The target is the CP4-6 prophage protein from Enterobacteriaceae.

Target sequence: MSDCHPVLLPEGPFSRKQAMAATTAYRNVLIEDDHGTHFLLVIRNAEGQLRWRCWNFESDAGKQLNSYLASEGILRQ

Starting minibinder sequence: MSIEEILPIIFSLVQEVAKKLAEKLGVKKKYYRDVVHLIFKLLWKDMEKVIKELDKSDDFSKDEVEKEFKKIVKKNEKDIDKEIKKFAKKIKSQ

Co-folded model of the target and the binder:
Amino acid sequence: MSDCHPVLLPEGPFSRKQAMAATTAYRNVLIEDDHGTHFLLVIRNAEGQLRWRCWNFESDAGKQLNSYLASEGILRQ
Amino acid sequence: MSIEEILPIIFSLVQEVAKKLAEKLGVKKKYYRDVVHLIFKLLWKDMEKVIKELDKSDDFSKDEVEKEFKKIVKKNEKDIDKEIKKFAKKIKSQ
């Protein structure tokens, strides 16, 4: 199994711990706009351009993240 | 009702407002999430204050959240319209 497989999250809302796992695995995934009670997870390309963003509490947040990681995620290795 | 339970309710209400305004102002569907984000951020401080006050009472409901949300939308109606129009102009120039 290669080190490049996507992070597996549940398809619904995700926790801060789950989001941090994604930021650890992918260098272009960031936690932004952190209010404590909720936060924004963001994917930016190498130029810093926003490719995707989603609040942690959205009903399909994990499904969206898993999809965008497959096409936009840049593994830290 | 906790803030974790209230956030999805608020977000759903923001999605409804965003869809109607985006359609009215001719914003393409691929940008609807950006409109939702814009409105959610614009209204959050007002909603947070109301949620904190309601949470102290221990007896608020989904209907009360919706009622307060409608008041906040009305209060910010001109600012919401202005910001969405500015966004729509920005994406049309691209």

Every structure, gain, loss and neutral result described here is a computational estimate, not a measurement.

## Step 1: L7H

Leu7, in the binder's first helix, rests against the target's loop residues His38 and Phe57. The change L7H is predicted to be very harmful. The model cannot place the variant on the target with confidence, so there are no new contacts to read. A polar ring may be a poor substitute for leucine in these surroundings. The starting sequence remains the working design.

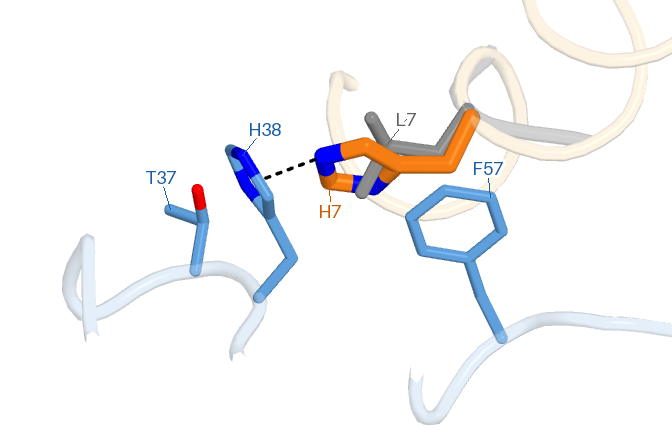
L7H beside the target's Thr37, His38 and Phe57, with the old side chain in gray, the new one in orange and target residues in blue. Here and below, any dashes link polar atoms that lie close in one sampled model; some don't hold up in repeat predictions, and the text doesn't count them.

## Step 2: F40V

On the binder's second helix, Phe40 lies against the target's His38, Trp55 and Phe57. Changing it to valine gives a large predicted loss, and no reliable pose emerges. Valine is much smaller and less comfortable in a helix, so it probably cannot cover this aromatic patch. Phe40 stays.

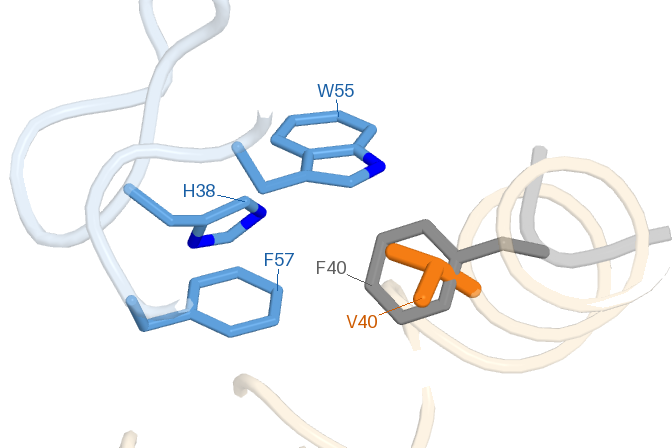
F40V with the target's His38, Trp55 and Phe57.

## Step 3: K41F

The binder's neighboring Lys41 forms a salt bridge with the target's Asp33. With K41F, the design is predicted to bind more weakly.

The new ring packs against the target's Leu40, Arg53 and Trp55, but other contacts suffer. The binder's Asp34 loses its salt bridge to Arg53, and the binder's His37 loses both its hydrogen bond to Arg53 and its contact with Leu40. The ring may be disturbing the arrangement around that arginine at a cost greater than the added packing repays. The change is dropped.

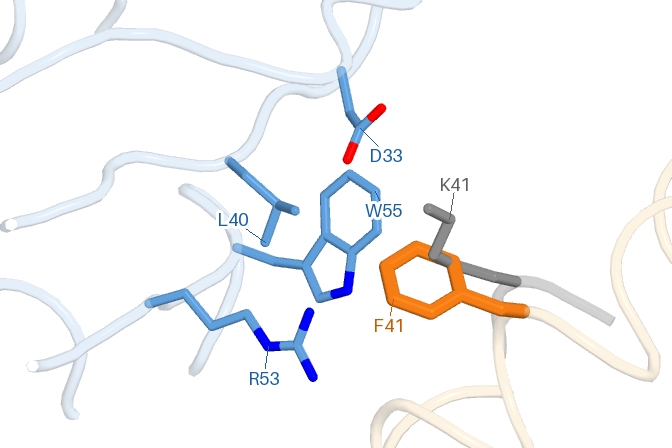
K41F among the target's Asp33, Leu40, Arg53 and Trp55.

## Step 4: F11W

Phe11, in the binder's first helix, contacts the target's Trp55, Phe57 and Glu58. F11W is predicted to be helpful and enters the working design.

Tryptophan meets the same residues, and its larger ring probably covers them more fully. The binder's His37 again gives up its contact with the target's Leu40 and its hydrogen bond to Arg53, which suggests that both are dispensable.

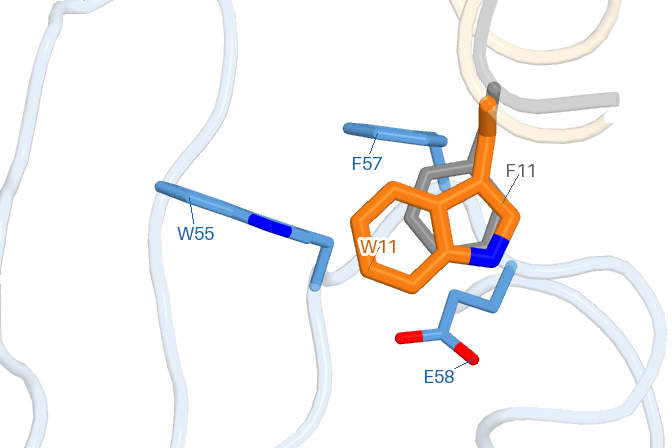
F11W against the target's Trp55, Phe57 and Glu58.

## Step 5: D34M and F40L

Both changes fall on the binder's second helix. Asp34 pairs with the target's Arg53, and Phe40 now lies against the target's Trp55 and Phe57. Predicted affinity is far lower for the pair, which has no dependable pose and is set aside. Methionine cannot form the salt bridge and leucine lacks a flat aromatic face, so either could be responsible.

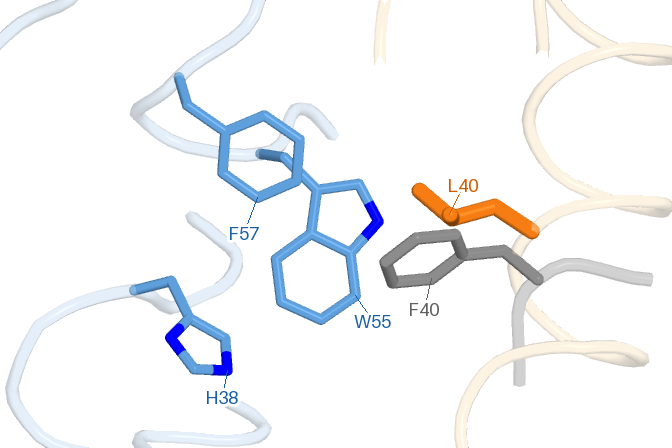
F40L near the target's His38, Trp55 and Phe57.

## Step 6: L7H with Trp11 present

L7H is tried again, now in a binder carrying Trp11, where Leu7 still contacts the target's His38 and Phe57. The variant is far inferior by the score, so leucine stays.

This time there is a pose to inspect. The binder's His7 touches the target's Thr37, His38 and Phe57 and hydrogen-bonds to His38. These contacts do not explain the loss, and they show that an extra hydrogen bond is no guarantee of a predicted gain.

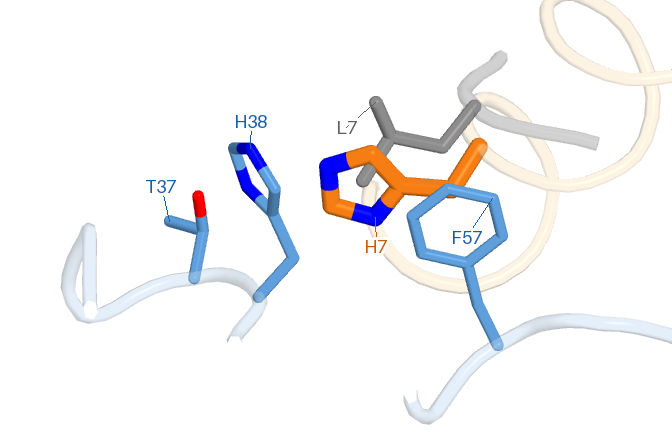
L7H with the target's Thr37, His38 and Phe57.

## Step 7: L7E, P8Y and D34F

In the binder, Leu7 sits against the target's His38 and Phe57, the adjacent Pro8 only grazes Phe57, and Asp34 pairs with Arg53. Together, the three changes are predicted to be very harmful, and they are discarded. The pose is uncertain. Putting a charge against an aromatic surface and removing a salt bridge are both plausible causes, but their effects cannot be separated from that of the tyrosine.

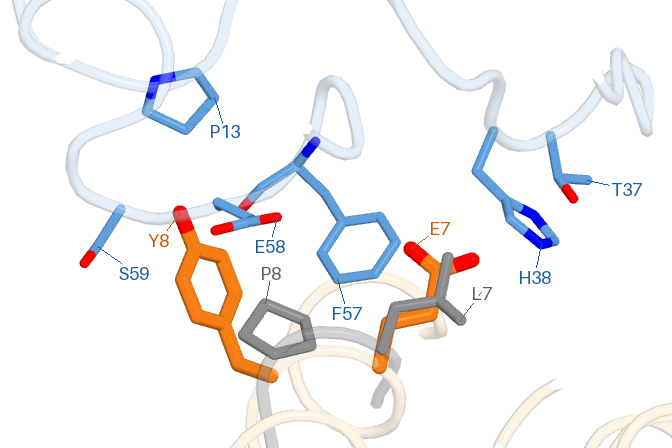
P8Y and L7E, overlaid on the earlier design's pose, near the target's Thr37, His38, Phe57 and Glu58.

## Step 8: R33W, D34H and F40V

Arg33, on the binder's second helix, hydrogen-bonds to the backbone of the target's Arg53 and forms a salt bridge with the target's Glu58. The binder's Asp34 pairs with Arg53, while its Phe40 covers Trp55 and Phe57. Replacing all three brings a large predicted loss, with no trustworthy pose, and none is kept. F40V alone was already very costly in step 2, so this says little about the two charged positions.

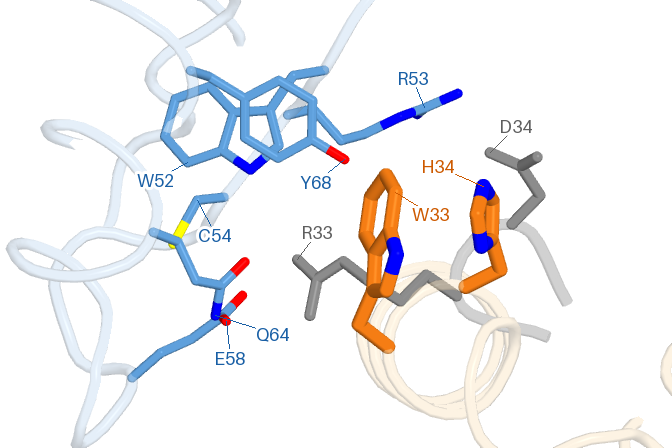
R33W and D34H near the target's Arg53, Cys54, Glu58 and Gln64.

## Step 9: L7F, P8F and R33D

The binder's Leu7 contacts the target's His38 and Phe57, its Pro8 brushes Phe57, and its Arg33 holds Glu58 and the Arg53 backbone. This variant is predicted to bind far more weakly and is not adopted. Its placement is unresolved. R33D puts a negative charge where the target's Glu58 had a positive partner, which is probably unfavorable, though the added rings could also crowd the interface.

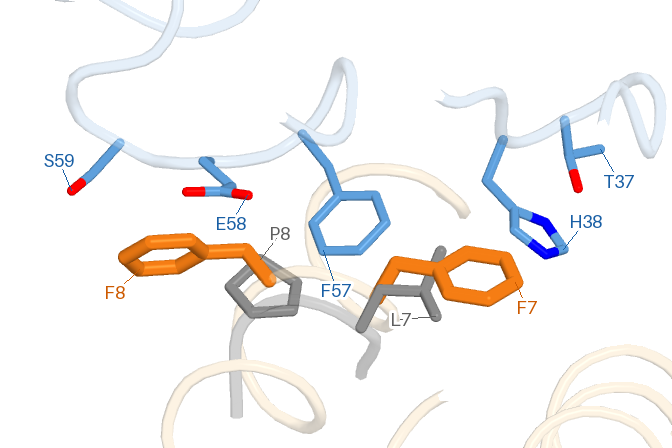
L7F and P8F near the target's Thr37, His38, Phe57 and Glu58.

## Step 10: V14A, L38I and K41D

The binder's Val14, in the first helix, and Leu38, in the second, make no lasting contact with the target. Its Lys41 pairs with the target's Asp33 but also lies near the positively charged Arg53. The combination is predicted to be harmless, with no real gain, and the working design is unchanged.

The binder's Ala14 and Ile38 remain out of contact, and Asp41 now sits near the like charge of the target's Asp33. Relief of one repulsion may offset the new one. The Lys41 salt bridge appears to be expendable.

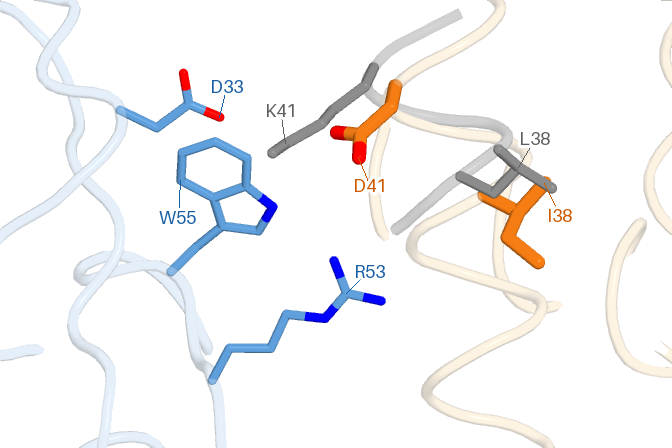
K41D and L38I with the target's Asp33, Arg53 and Trp55.

## Step 11: P8V, R33Y and K41D

In the binder, Pro8 lightly touches the target's Phe57, Arg33 engages Glu58 and the Arg53 backbone, and Lys41 pairs with Asp33. Predicted affinity falls sharply when all three change, so the variant is dropped. No convincing pose is found. K41D was tolerated in step 10, which points toward the other two changes, especially the loss of the well-connected arginine.

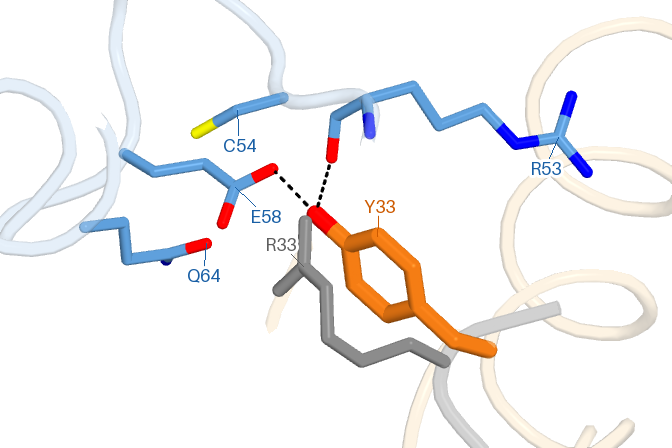
R33Y near the target's Arg53, Cys54, Glu58 and Gln64.

## Step 12: E4Q, P8Q and K29A

Neither Glu4, early in the binder's first helix, nor Lys29, in its second, holds a stable contact with the target. The binder's Pro8 just reaches the target's Phe57. The variant is superior by the score, and all three changes join the working design.

The binder's Gln4 now rests against the target's Pro13 and Phe57. Gln8 packs on Phe57 and hydrogen-bonds to its backbone, while Ala29 makes no contact. Glutamine has the reach and the amide group to engage an exposed loop, and removing a proline may also steady the helix. These are likely contributors, though no single change can be credited.

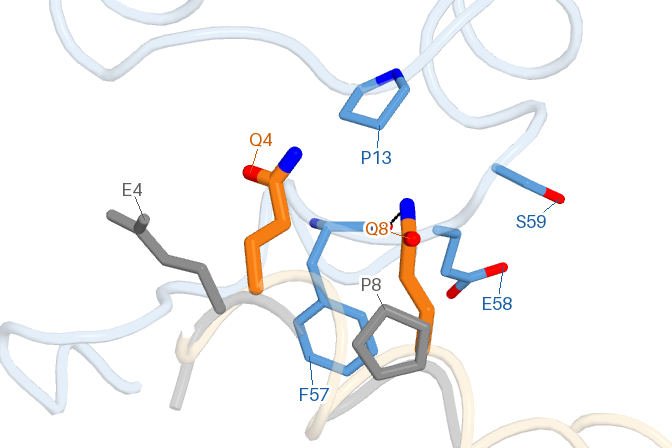
P8Q and E4Q beside the target's Pro13, Phe57, Glu58 and Ser59.

## Step 13: I3V and D34Q

Ile3, near the start of the binder's first helix, touches the target's Thr37, and the binder's Asp34 forms its salt bridge with Arg53. These modest substitutions produce a large predicted loss and are not kept.

The shorter Val3 no longer holds on to Thr37, and the neutral Gln34 makes only glancing contact with Arg53. Lost reach, lost charge or both could account for the result.

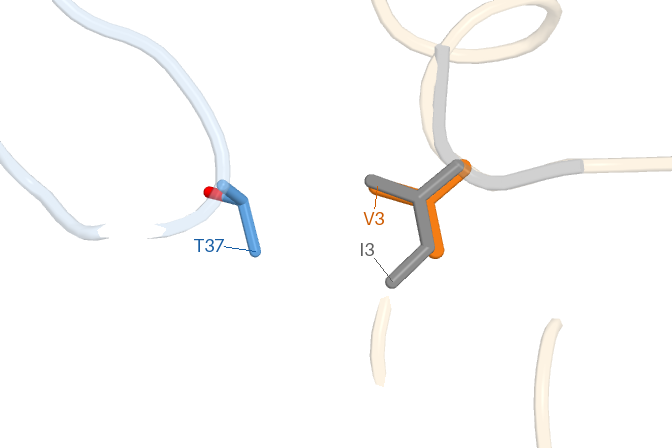
I3V next to the target's Thr37.

## Step 14: L7I and W44Y

The binder's Leu7 lies against the target's His38 and Phe57, and Trp44, on the second helix, also leans on His38. With both changed, the design is predicted to bind much more weakly, so the pair is rejected.

The binder's Ile7 keeps leucine's partners, and Tyr44 both packs against and hydrogen-bonds to the target's His35 and His38. Elsewhere, however, the binder's Gln4 loses the target's Pro13 and Phe57, and its His37 loses Trp55. The binder may have shifted, gaining contact in one place at the expense of others.

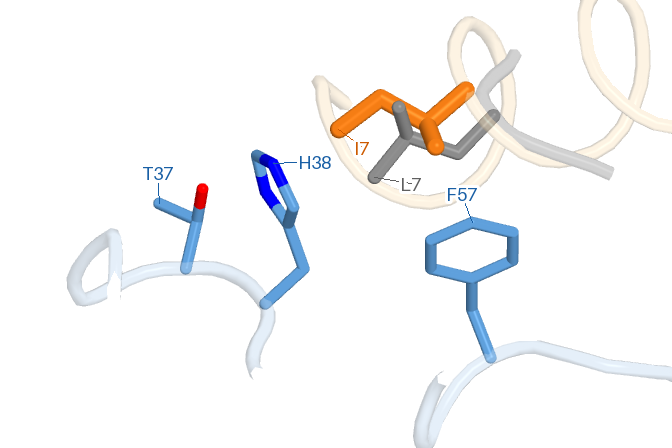
L7I with the target's Thr37, His38 and Phe57.

## Step 15: Q8E and R33Y

The binder's Gln8 packs on the target's Phe57 and bonds to its backbone, while Arg33 ties into Glu58 and the Arg53 backbone. The two changes are predicted to be strongly harmful and are left behind. The model offers no firm pose. Glutamate lacks glutamine's hydrogen-bond donor and tyrosine lacks arginine's charge, so both helices may lose a polar attachment.

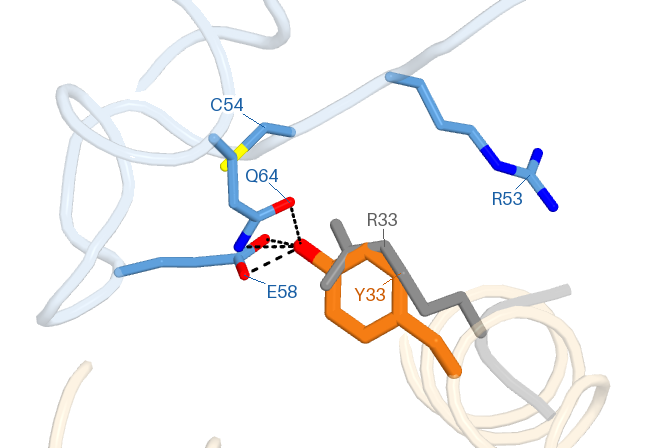
R33Y beside the target's Arg53, Cys54, Glu58 and Gln64.

## Step 16: F87L

Phe87 belongs to the binder's third helix and has no regular contact with the target. F87L leaves predicted affinity about the same. Leucine is likewise out of contact, and one hydrophobic residue probably serves as well as the other here. The working design keeps Phe87.

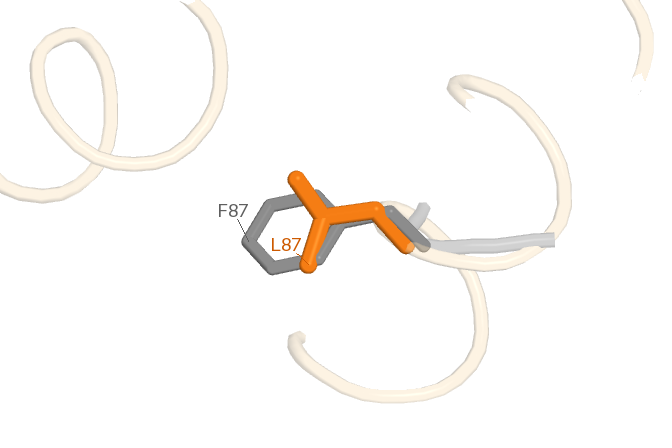
F87L, with no target residue close enough to be drawn.

## Step 17: Q4R

The binder's Gln4 rests against the target's Pro13 and Phe57. Q4R is predicted to be harmless but no improvement, so glutamine stays. Arginine retains the contact with Pro13 and lets go of Phe57, suggesting that this position has some freedom in its choice of long polar side chain.

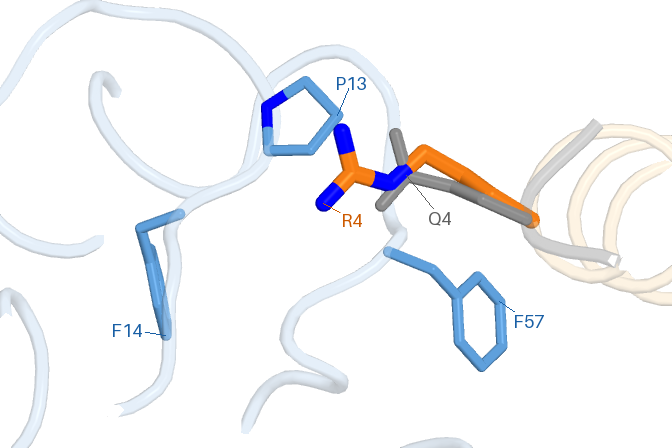
Q4R near the target's Pro13, Phe14 and Phe57.

## Step 18: Q4K and R33A

The binder's Gln4 contacts the target's Pro13 and Phe57, and its Arg33 engages Glu58 and the Arg53 backbone. Changing both makes the design far inferior by the score, and neither change is retained.

The binder's Lys4 keeps glutamine's partners, but Ala33 scarcely reaches the target's Arg53 and forms neither of arginine's polar bonds. The binder's His37 regains its hydrogen bond to Arg53, evidently without making up the difference. Since position 4 accepted a positive charge in step 17, R33A is the likelier cause.

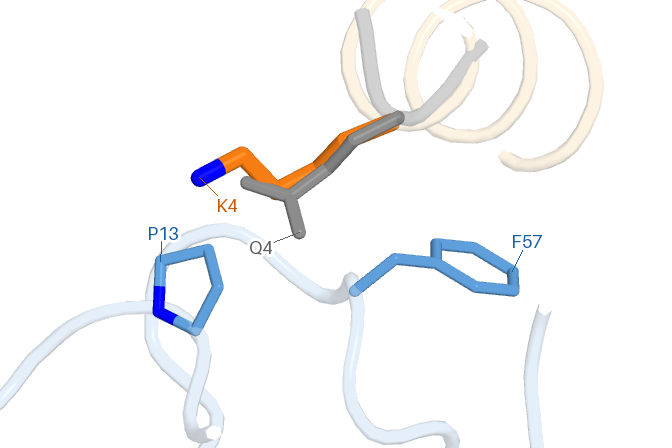
Q4K against the target's Pro13 and Phe57.

## Step 19: L7H and W44H

The binder's Leu7 and Trp44 both touch the target's His38, and Leu7 also touches Phe57. Making both histidine gives a predicted gain, and the variant becomes the working design.

The binder's His7 keeps contact with His38 and Phe57. His44 packs against the target's His35 and hydrogen-bonds to His38, a compact polar ring that may suit this histidine-bearing loop. As in step 14, the binder's His37 loses Trp55, but here Gln4 keeps its contacts.

L7H was very costly by itself in steps 1 and 6, so its effect may depend on His44 or on the changes from step 12. W44H was never tried alone, and the credit cannot be divided.

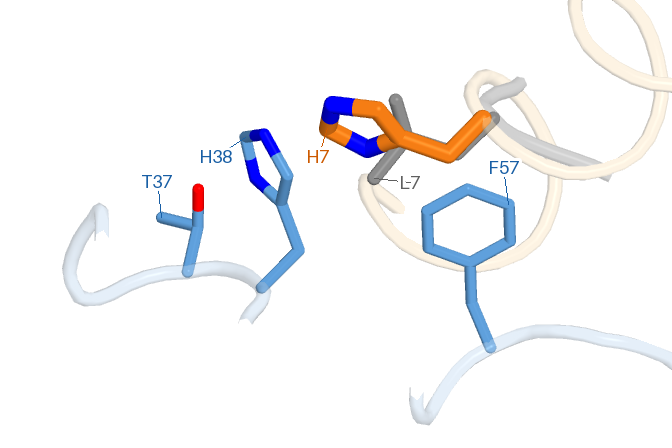
L7H alongside the target's Thr37, His38 and Phe57.

## The resulting design

The best design overall comes from step 19 and carries E4Q, L7H, P8Q, F11W, K29A and W44H. It is predicted to bind far more tightly than the starting minibinder, and its interface is modelled with confidence.

Final sequence: MSIQEIHQIIWSLVQEVAKKLAEKLGVKAKYYRDVVHLIFKLLHKDMEKVIKELDKSDDFSKDEVEKEFKKIVKKNEKDIDKEIKKFAKKIKSQ

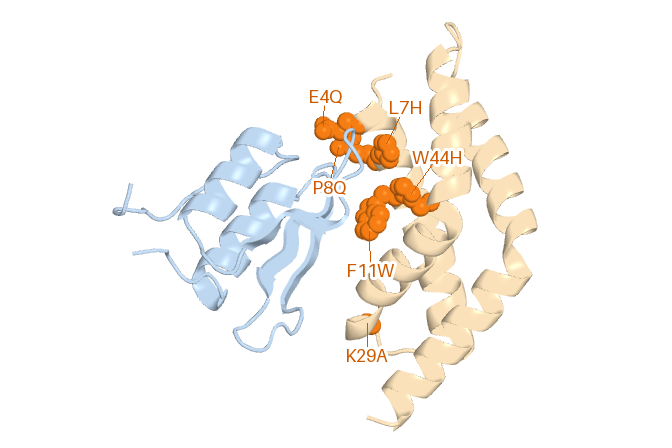
The whole final complex, with the target in pale blue, the binder in pale orange and side chains that differ from the start as orange spheres.

## What this target wants

The predictions favor large aromatic side chains over the target's Trp55 and Phe57. Tryptophan outperforms phenylalanine at binder position 11, and every variant that shrinks Phe40 fares badly.

They also favor complementary charges beside that patch: binder Arg33 for the target's Glu58 and Arg53 backbone, and binder Asp34 for the Arg53 side chain. Every variant replacing either shows a large predicted loss, although each carries other changes too.

Along the target's loops, the favored design uses Ile3 to reach Thr37, a long polar residue at position 4 against Pro13, and Gln8 to bond with the Phe57 backbone. Its His7 and His44 meet the target's His38, as does its Glu48, and the two histidines are best treated as a pair. The binder's His37 stays against the target's Arg53, but its other contacts appear optional.

The predictions argue against introducing His7 alone in the backgrounds tried, placing phenylalanine at binder position 41, or giving up the charges at positions 33 and 34. New contacts are most promising when the aromatic packing and the salt bridges to the target's Arg53 and Glu58 survive alongside them.